# Engineering an antibody Fv against ribosome-binding factor A

The target was ribosome-binding factor A from Candidatus Berkelbacteria, possibly a single domain of it. The site was a mostly helical surface where hydrophobic and aromatic side chains lay among glutamates, lysines and arginine.

Target sequence: MSHRQEKLSALFKKEISILIQETIPEEMGIVTLTELELTANIKEAKVYISLLDKSKEKEALKILNANSKGFQYFLGRKFRMKFTPKLIFLIDHGLDNIEKIDKILRKVSKK

Starting Fv: VH: QVQLQQPGTDLVKPGASVKLSCKASGYDITYQYIHWVKQRPGQGLEWIGNIYGYNGKTNQNEKFKNKATLTVDKSSSTAYMHLSSLTSEDSAVYYCAIIWFLNLYWGQGTTLTVSS VL: DIVMTQSQKFMSTSVGDRVSVTCKASQNVGDRLAWYQQKPGQSPKALIYSATDRMSGVPDRFTGSGSGTDFTLTISDVQSEDLTEYFCEQHNRRLRTFGGGTKLEIK

A model of the two together, with the target as the first chain:
Amino acid sequence: MSHRQEKLSALFKKEISILIQETIPEEMGIVTLTELELTANIKEAKVYISLLDKSKEKEALKILNANSKGFQYFLGRKFRMKFTPKLIFLIDHGLDNIEKIDKILRKVSKK
Amino acid sequence: QVQLQQPGTDLVKPGASVKLSCKASGYDITYQYIHWVKQRPGQGLEWIGNIYGYNGKTNQNEKFKNKATLTVDKSSSTAYMHLSSLTSEDSAVYYCAIIWFLNLYWGQGTTLTVSS
Amino acid sequence: DIVMTQSQKFMSTSVGDRVSVTCKASQNVGDRLAWYQQKPGQSPKALIYSATDRMSGVPDRFTGSGSGTDFTLTISDVQSEDLTEYFCEQHNRRLRTFGGGTKLEIK
């Protein structure tokens, strides 16, 4: 089960990254899929994204979540799944946390 | 069921302008690109450009930047292409298309004839 | 601009044959390559996305192959309805360009 979930997660990451590229308007800048979390029952997939332009985060989520059912339908047909996980797009704050910690360490180091 | 409805034909005189329409049904174009493609008889396909339904922002082939103007009315789910200063070189089939399963899904096309 | 070249404009074949339609990109497009079929008087219909993946409902006699710059659409066991025109299309940089088309004809 864990091995199958890992393979499915990798396939989903690849296809969803393509779908994001084709869906997001160019002026949003760079939008990156950073992590994908399948729930244990495979009913939901949390898709974490990061934007270079942080001011566009709300708009990007609005666009992607408005398209989530279409993406779900695509994945179900491509991978011939009877039940396809619901996609939920979320902002990945992990990169922001790493940057924050790095800034703190650099400040401490300089002092 | 997704459909892109385009008028079948349009006949116009040289030097005139025309506004071609593409109405989406069974599909919300708000958060999608609508693409336009030209095909002259017996020739290949030329990508004209696209427009994003939500904000009306466009990307256009430089060849068409002074020929075609793209607009969208998201409340009616209709995209438009305005062609100006028509010549016989503009006689073609014009398709609208959307992204569906990572590929273009095409309307039926409008055959534009520019003739005196 | 990325130029897509289909070197053969016409190809003669017979029902039951295997035929390969080629498409060459002027730059590396990765796998951002699609194949379309267009019957006379109809709009194009997608056959292959991501260079190798069949659209739902496309018969398995249609096979896409290649990556980067050289791509092939292979039709095994050609049927009479396959004797029509095929276009490749790249979309690596949002600007889309098409091959000139290859028409399959009965011989």

All structures and binding effects described here were computed, not measured. Numbering runs sequentially along each chain rather than following an antibody scheme. Antibody residues carry a heavy-chain or light-chain label, and the rest belong to the target. Each mutant was made from, and compared with, the best design so far, called the parent.

## 1. Heavy-chain Y31R

Heavy-chain Y31R was predicted to bind far more weakly. In CDR-H1, heavy-chain Tyr31 had rested against Lys62, Ile63 and Ala66, whereas the mutant could not be placed reliably on the target. Arginine probably covered this patch less well than a flat ring, and brought positive charge toward Lys62.

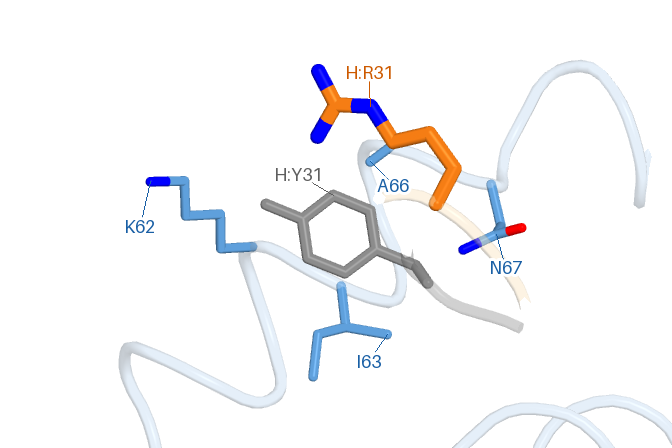
Heavy-chain Y31R beside Lys62, Ile63, Ala66 and Asn67, with the old side chain gray, the new one orange and target residues blue. Here and below, any dashes link polar atoms that lie close in one sampled model; the text counts only contacts that most of the models share.

## 2. Heavy-chain Y31L and F101V, light-chain Y49V

Combining heavy-chain Y31L and F101V with light-chain Y49V was computed to be unfavorable, and left the binding mode uncertain. Besides the ring at heavy-chain 31, it removed heavy-chain Phe101 (CDR-H3) from Tyr73, Phe74 and Arg77, and framework light-chain Tyr49 from Phe74. Smaller aliphatic groups plausibly left gaps, though no one replacement could be blamed.

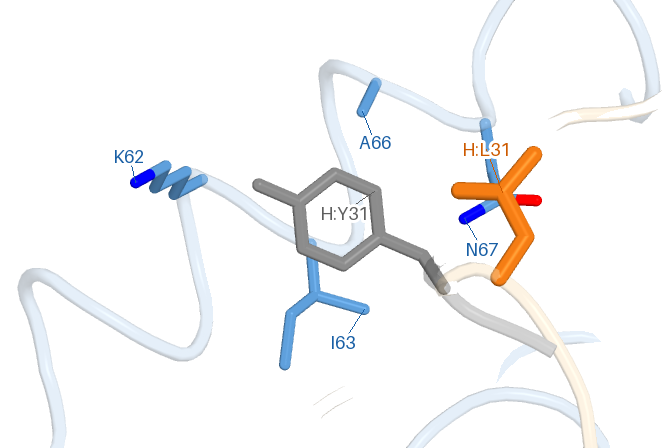
Heavy-chain Y31L, overlaid on the parent's pose, near Lys62, Ile63, Ala66 and Asn67.

## 3. Heavy-chain N59L

The heavy-chain N59L mutant underperformed badly in silico. Heavy-chain Asn59, in CDR-H2, had only grazed Glu26, yet the mutant had no dependable docked position. So slight a contact did not explain so large a loss.

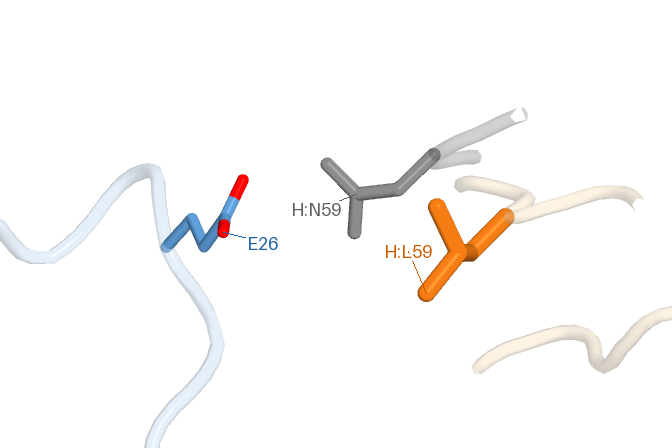
Heavy-chain N59L next to Glu26.

## 4. Heavy-chain Y33F, Y52F and F101L

Together, heavy-chain Y33F, Y52F and F101L left predicted affinity about unchanged. Removing the hydroxyls at heavy-chain 33 (CDR-H1) and 52 (CDR-H2) cost hydrogen bonds to the backbones of Glu26 and Thr23, respectively. Both rings stayed on Pro25, however, and heavy-chain Phe52 also reached Ile63. Heavy-chain Leu101 kept Tyr73 and Phe74 but lost Arg77, while heavy-chain Leu102 gained Glu22. Gains and losses may have cancelled.

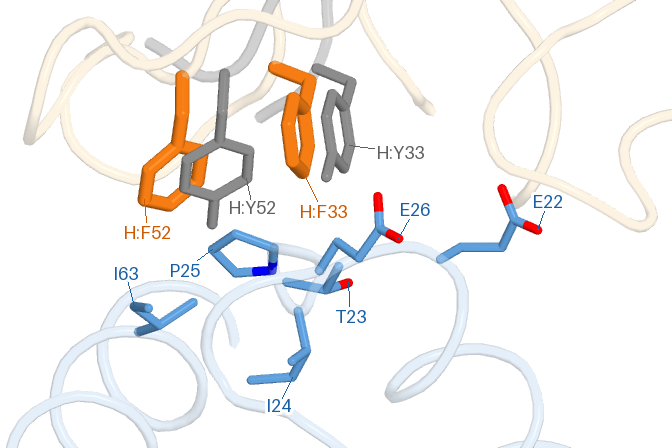
Heavy-chain Y33F and Y52F with Glu22 through Glu26 and Ile63.

## 5. Heavy-chain Y54N, light-chain R32Y and H91W

Heavy-chain Y54N with light-chain R32Y and H91W was expected to reduce affinity sharply. Heavy-chain Tyr54 (CDR-H2) had skimmed Glu59 and Lys62, light-chain Arg32 (CDR-L1) had lain against Ile18, and light-chain His91 (CDR-L3) had brushed Glu22. No reliable complex emerged for the mutant. Crowding near Ile18 and Glu22 was one possible cause, but the replacements were not tested separately.

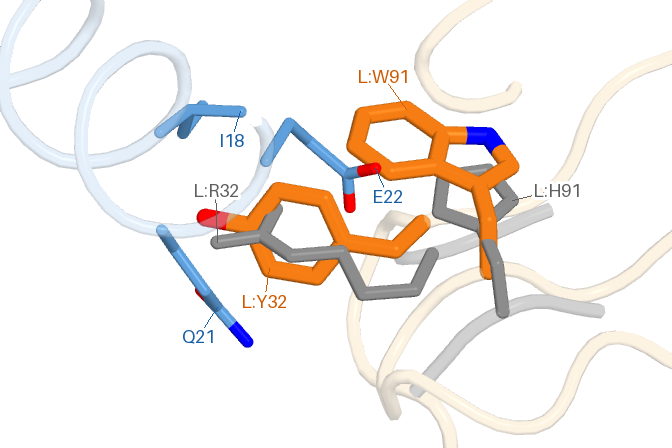
Light-chain R32Y and H91W, superposed on the parent's pose, with Ile18, Gln21 and Glu22.

## 6. Heavy-chain Y31K

Heavy-chain Y31K was computed to be strongly unfavorable. As with arginine, the packing on Lys62, Ile63 and Ala66 gave way to an uncertain binding mode. The two results suggested that a flexible cation was a poor substitute for the ring here.

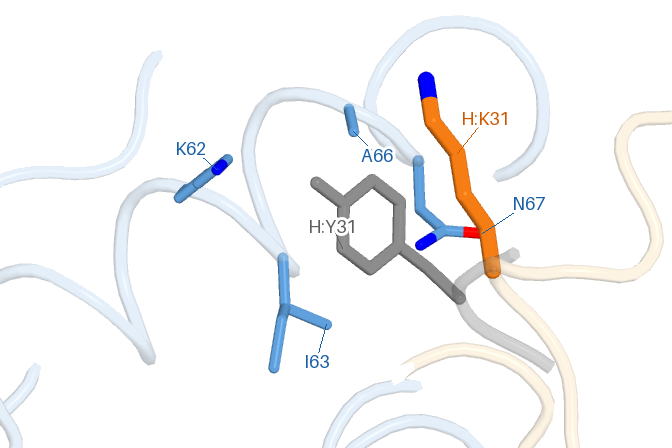
Heavy-chain Y31K, overlaid on the parent's pose, beside Lys62, Ile63, Ala66 and Asn67.

## 7. Light-chain L95R

Light-chain L95R outperformed the parent in silico and was carried forward. Neither side chain at this CDR-L3 position touched the target consistently, and heavy-chain Leu102 lost its contact with Leu19, so the contacts did not explain the gain. A longer-range attraction to the site's glutamates was conceivable.

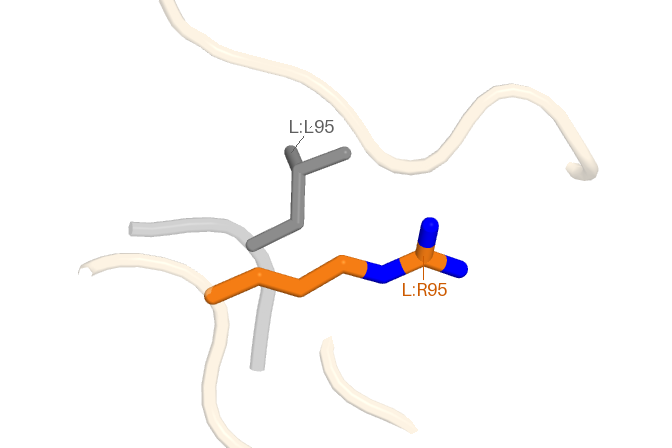
Light-chain L95R, with no target residue close enough to draw.

## 8. Heavy-chain Q32L

With heavy-chain Q32L, the Fv was predicted to bind much more weakly. Heavy-chain Gln32, in CDR-H1, had hydrogen-bonded to Asn67, which leucine's side chain could not do. Heavy-chain Tyr33 and Tyr52 also lost their hydrogen bonds to the target backbone, and heavy-chain Phe101 lost Arg77. The polar contact may have helped seat the neighboring loops.

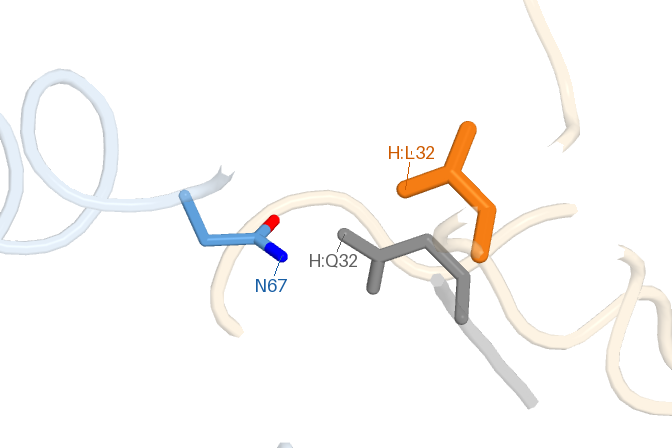
Heavy-chain Q32L beside Asn67.

## 9. Heavy-chain Q32K

Heavy-chain Q32K was expected to enhance affinity, and this mutant became the parent. Lysine preserved the hydrogen bond to Asn67, and heavy-chain Leu102 regained Leu19. Set against leucine, this suggested that the position suited a long side chain with a polar tip, though the advantage over glutamine was less clear.

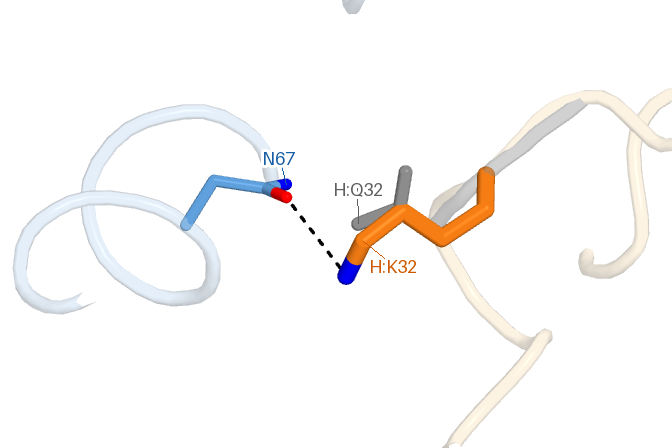
Heavy-chain Q32K beside Asn67.

## 10. Heavy-chain N59E and F101W, light-chain R94H

The mutant bearing heavy-chain N59E and F101W plus light-chain R94H underperformed in silico. Heavy-chain Asn59 had by now settled against Glu26, and glutamate put a like charge there. In CDR-L3, light-chain His94 touched Glu22 and Glu26 and bonded to the Ile24 backbone, but lacked the salt bridge that arginine had formed with Glu26.

Heavy-chain Trp101 kept the Tyr73, Phe74 and Arg77 contacts. Elsewhere, new hydrogen bonds to Lys78 and Glu22 came with losses that included light-chain Asp31's salt bridge to Lys14. Repulsion near Glu26 was a plausible, unisolated cause.

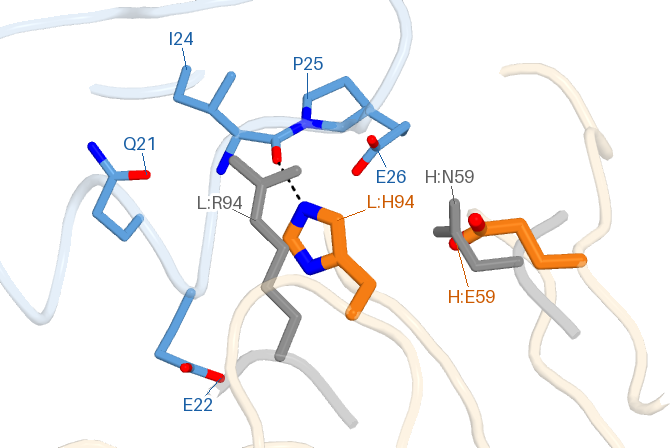
Light-chain R94H and heavy-chain N59E with Gln21, Glu22, Ile24, Pro25 and Glu26.

## 11. Heavy-chain K32R and Y33Q, light-chain S50T

Heavy-chain K32R and Y33Q with light-chain S50T were computed to be highly unfavorable. Heavy-chain Arg32 bonded to the Ala66 backbone instead of Asn67. Heavy-chain Gln33 gave up Pro25 and the Glu26 backbone, only brushing Glu22 and Thr23. In CDR-L2, light-chain Thr50 traded serine's hydrogen bond to Lys78 for packing on Phe74. New contacts from heavy-chain Tyr54 to Glu27 and Ile63 apparently could not compensate. Losing the ring on Pro25 may have mattered, but the effects were inseparable.

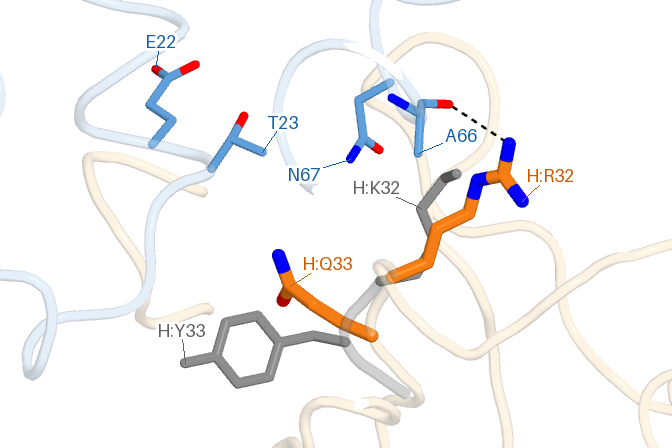
Heavy-chain Y33Q and K32R, with the parent laid onto the mutant's pose, near Glu22, Thr23, Ala66 and Asn67.

## 12. Heavy-chain F101L

On its own, heavy-chain F101L was predicted to bind more weakly. Leucine held Tyr73 and Phe74 and picked up Gly70, but no longer reached Arg77. Light-chain Asp53 also came near the like-charged Glu15, as light-chain Asp31 moved away from it. The broader phenylalanine ring probably spanned this patch better, a cost that the other replacements in mutant 4 may have masked.

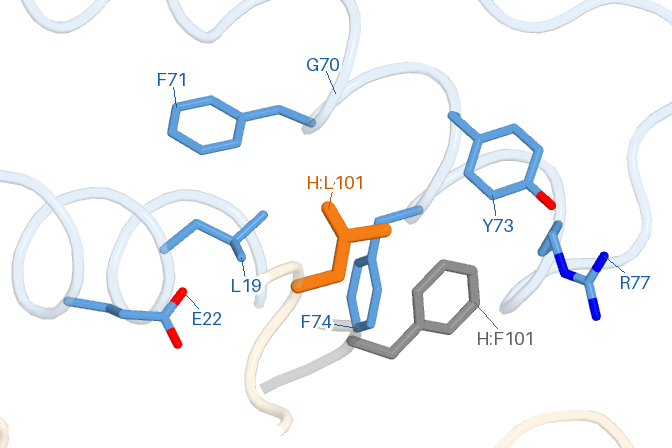
Heavy-chain F101L among target residues including Gly70, Tyr73, Phe74 and Arg77.

## 13. Heavy-chain Y52F

Heavy-chain Y52F performed on a par with the parent in silico and was not kept. The ring stayed on Pro25 and exchanged its hydrogen bond to the Thr23 backbone for packing on Ile63. Heavy-chain Lys32 gained packing on Asn67, while heavy-chain Tyr33 lost its bond to Glu26. The hydroxyl at heavy-chain 52 thus looked dispensable.

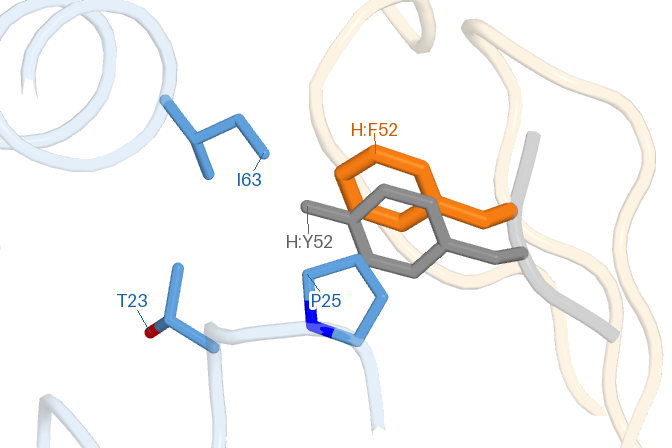
Heavy-chain Y52F with Thr23, Pro25 and Ile63.

## 14. Heavy-chain Y33F and Y52F, light-chain R94K

Heavy-chain Y33F and Y52F plus light-chain R94K gave a mutant predicted to bind more tightly, and all three were retained. Both phenylalanines lay on Pro25 without the former hydrogen bonds, and heavy-chain Phe52 added Ile63. Light-chain Lys94 bonded to the Ile24 backbone in place of arginine's salt bridge with Glu26. Heavy-chain Lys32 packed against Asn67, and heavy-chain Leu102 lost Leu19.

Nonpolar rings may have suited the surface around Pro25, and the Glu26 salt bridge appeared nonessential. Heavy-chain Y52F alone had been neutral, so the gain probably involved the other replacements or the combination.

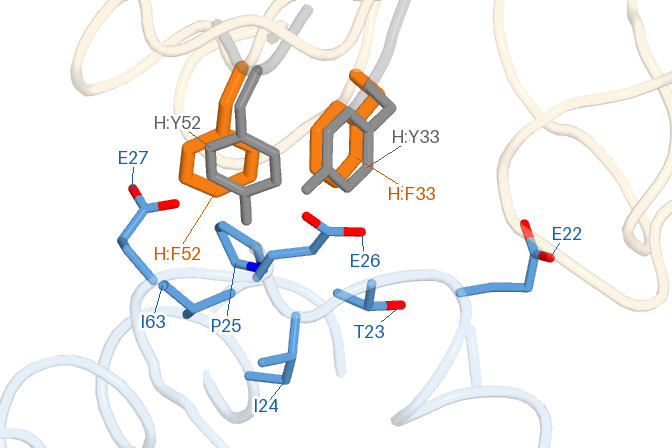
Heavy-chain Y33F and Y52F with Glu22 through Glu27 and Ile63.

## 15. Light-chain M55Q

Light-chain M55Q was expected to reduce affinity. Neither residue at this CDR-L2 position made a lasting target contact. Nevertheless, heavy-chain Trp100 lost Tyr73, light-chain Asp31 lost Lys14 and light-chain Arg32 lost Ile18, although heavy-chain Leu102 recovered Leu19. Methionine may have supported the loops from within the antibody.

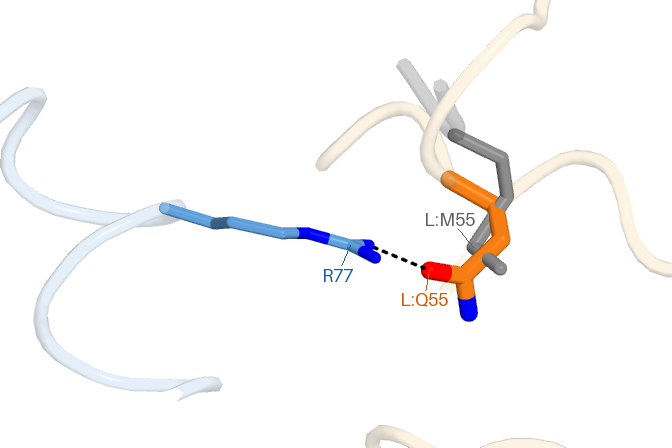
Light-chain M55Q near Arg77.

## 16. Heavy-chain F101L

Repeated in the newer parent, heavy-chain F101L again underperformed in silico. Leucine kept only Phe74, giving up Tyr73 and Arg77, and the salt bridge from light-chain Asp31 to Lys14 disappeared. This reinforced the inference that the patch needed a broad ring.

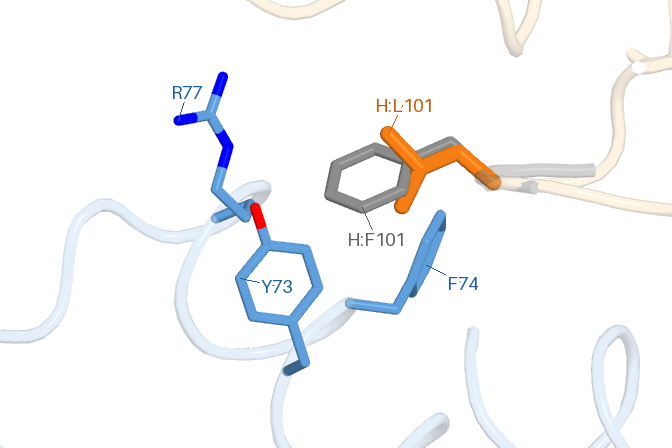
Heavy-chain F101L with Tyr73, Phe74 and Arg77.

## The best design and what the target favored

Mutant 14 was the best overall, carrying heavy-chain Q32K, Y33F and Y52F and light-chain R94K and L95R. It was predicted to bind far more tightly than the starting Fv, with a confidently modelled interface.

Final Fv: VH: QVQLQQPGTDLVKPGASVKLSCKASGYDITYKFIHWVKQRPGQGLEWIGNIFGYNGKTNQNEKFKNKATLTVDKSSSTAYMHLSSLTSEDSAVYYCAIIWFLNLYWGQGTTLTVSS VL: DIVMTQSQKFMSTSVGDRVSVTCKASQNVGDRLAWYQQKPGQSPKALIYSATDRMSGVPDRFTGSGSGTDFTLTISDVQSEDLTEYFCEQHNRKRRTFGGGTKLEIK

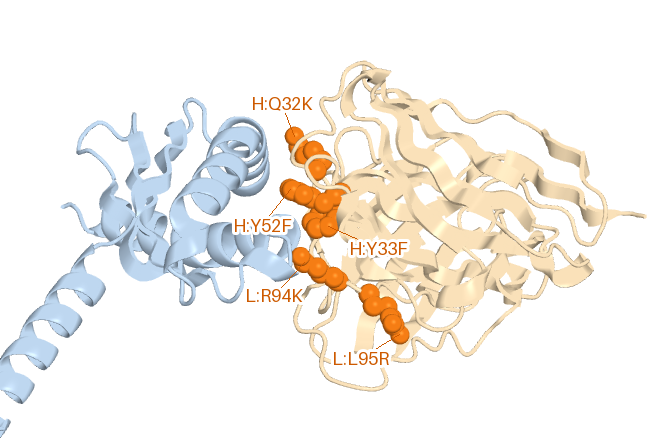
The final complex, with the target pale blue, the Fv pale orange and side chains that differ from the start as orange spheres.

The predictions favored aromatic side chains on three patches: heavy-chain Tyr31 on Lys62, Ile63 and Ala66; heavy-chain Phe33 and Phe52 on Pro25; and heavy-chain Phe101 across Tyr73, Phe74 and Arg77. Heavy-chain Trp100 and Leu102 and light-chain Tyr49 added packing around Tyr73 and Phe74.

Around these patches, the models preferred a long, polar-tipped residue at heavy-chain 32 beside Asn67, with lysine doing best. The best design also had cations at light-chain 94 and 95. Its salt bridges joined light-chain Asp31 to Lys14, light-chain Asp53 to Lys78 and light-chain Arg96 to Glu22, although none was tested by direct replacement.

The predictions argued against cations at heavy-chain 31, leucine at heavy-chain 32, 59 or 101, and glutamine in place of light-chain Met55. More tentatively, since the evidence came from combined replacements, they disfavored an acid beside Glu26 and loss of the ring at heavy-chain 33.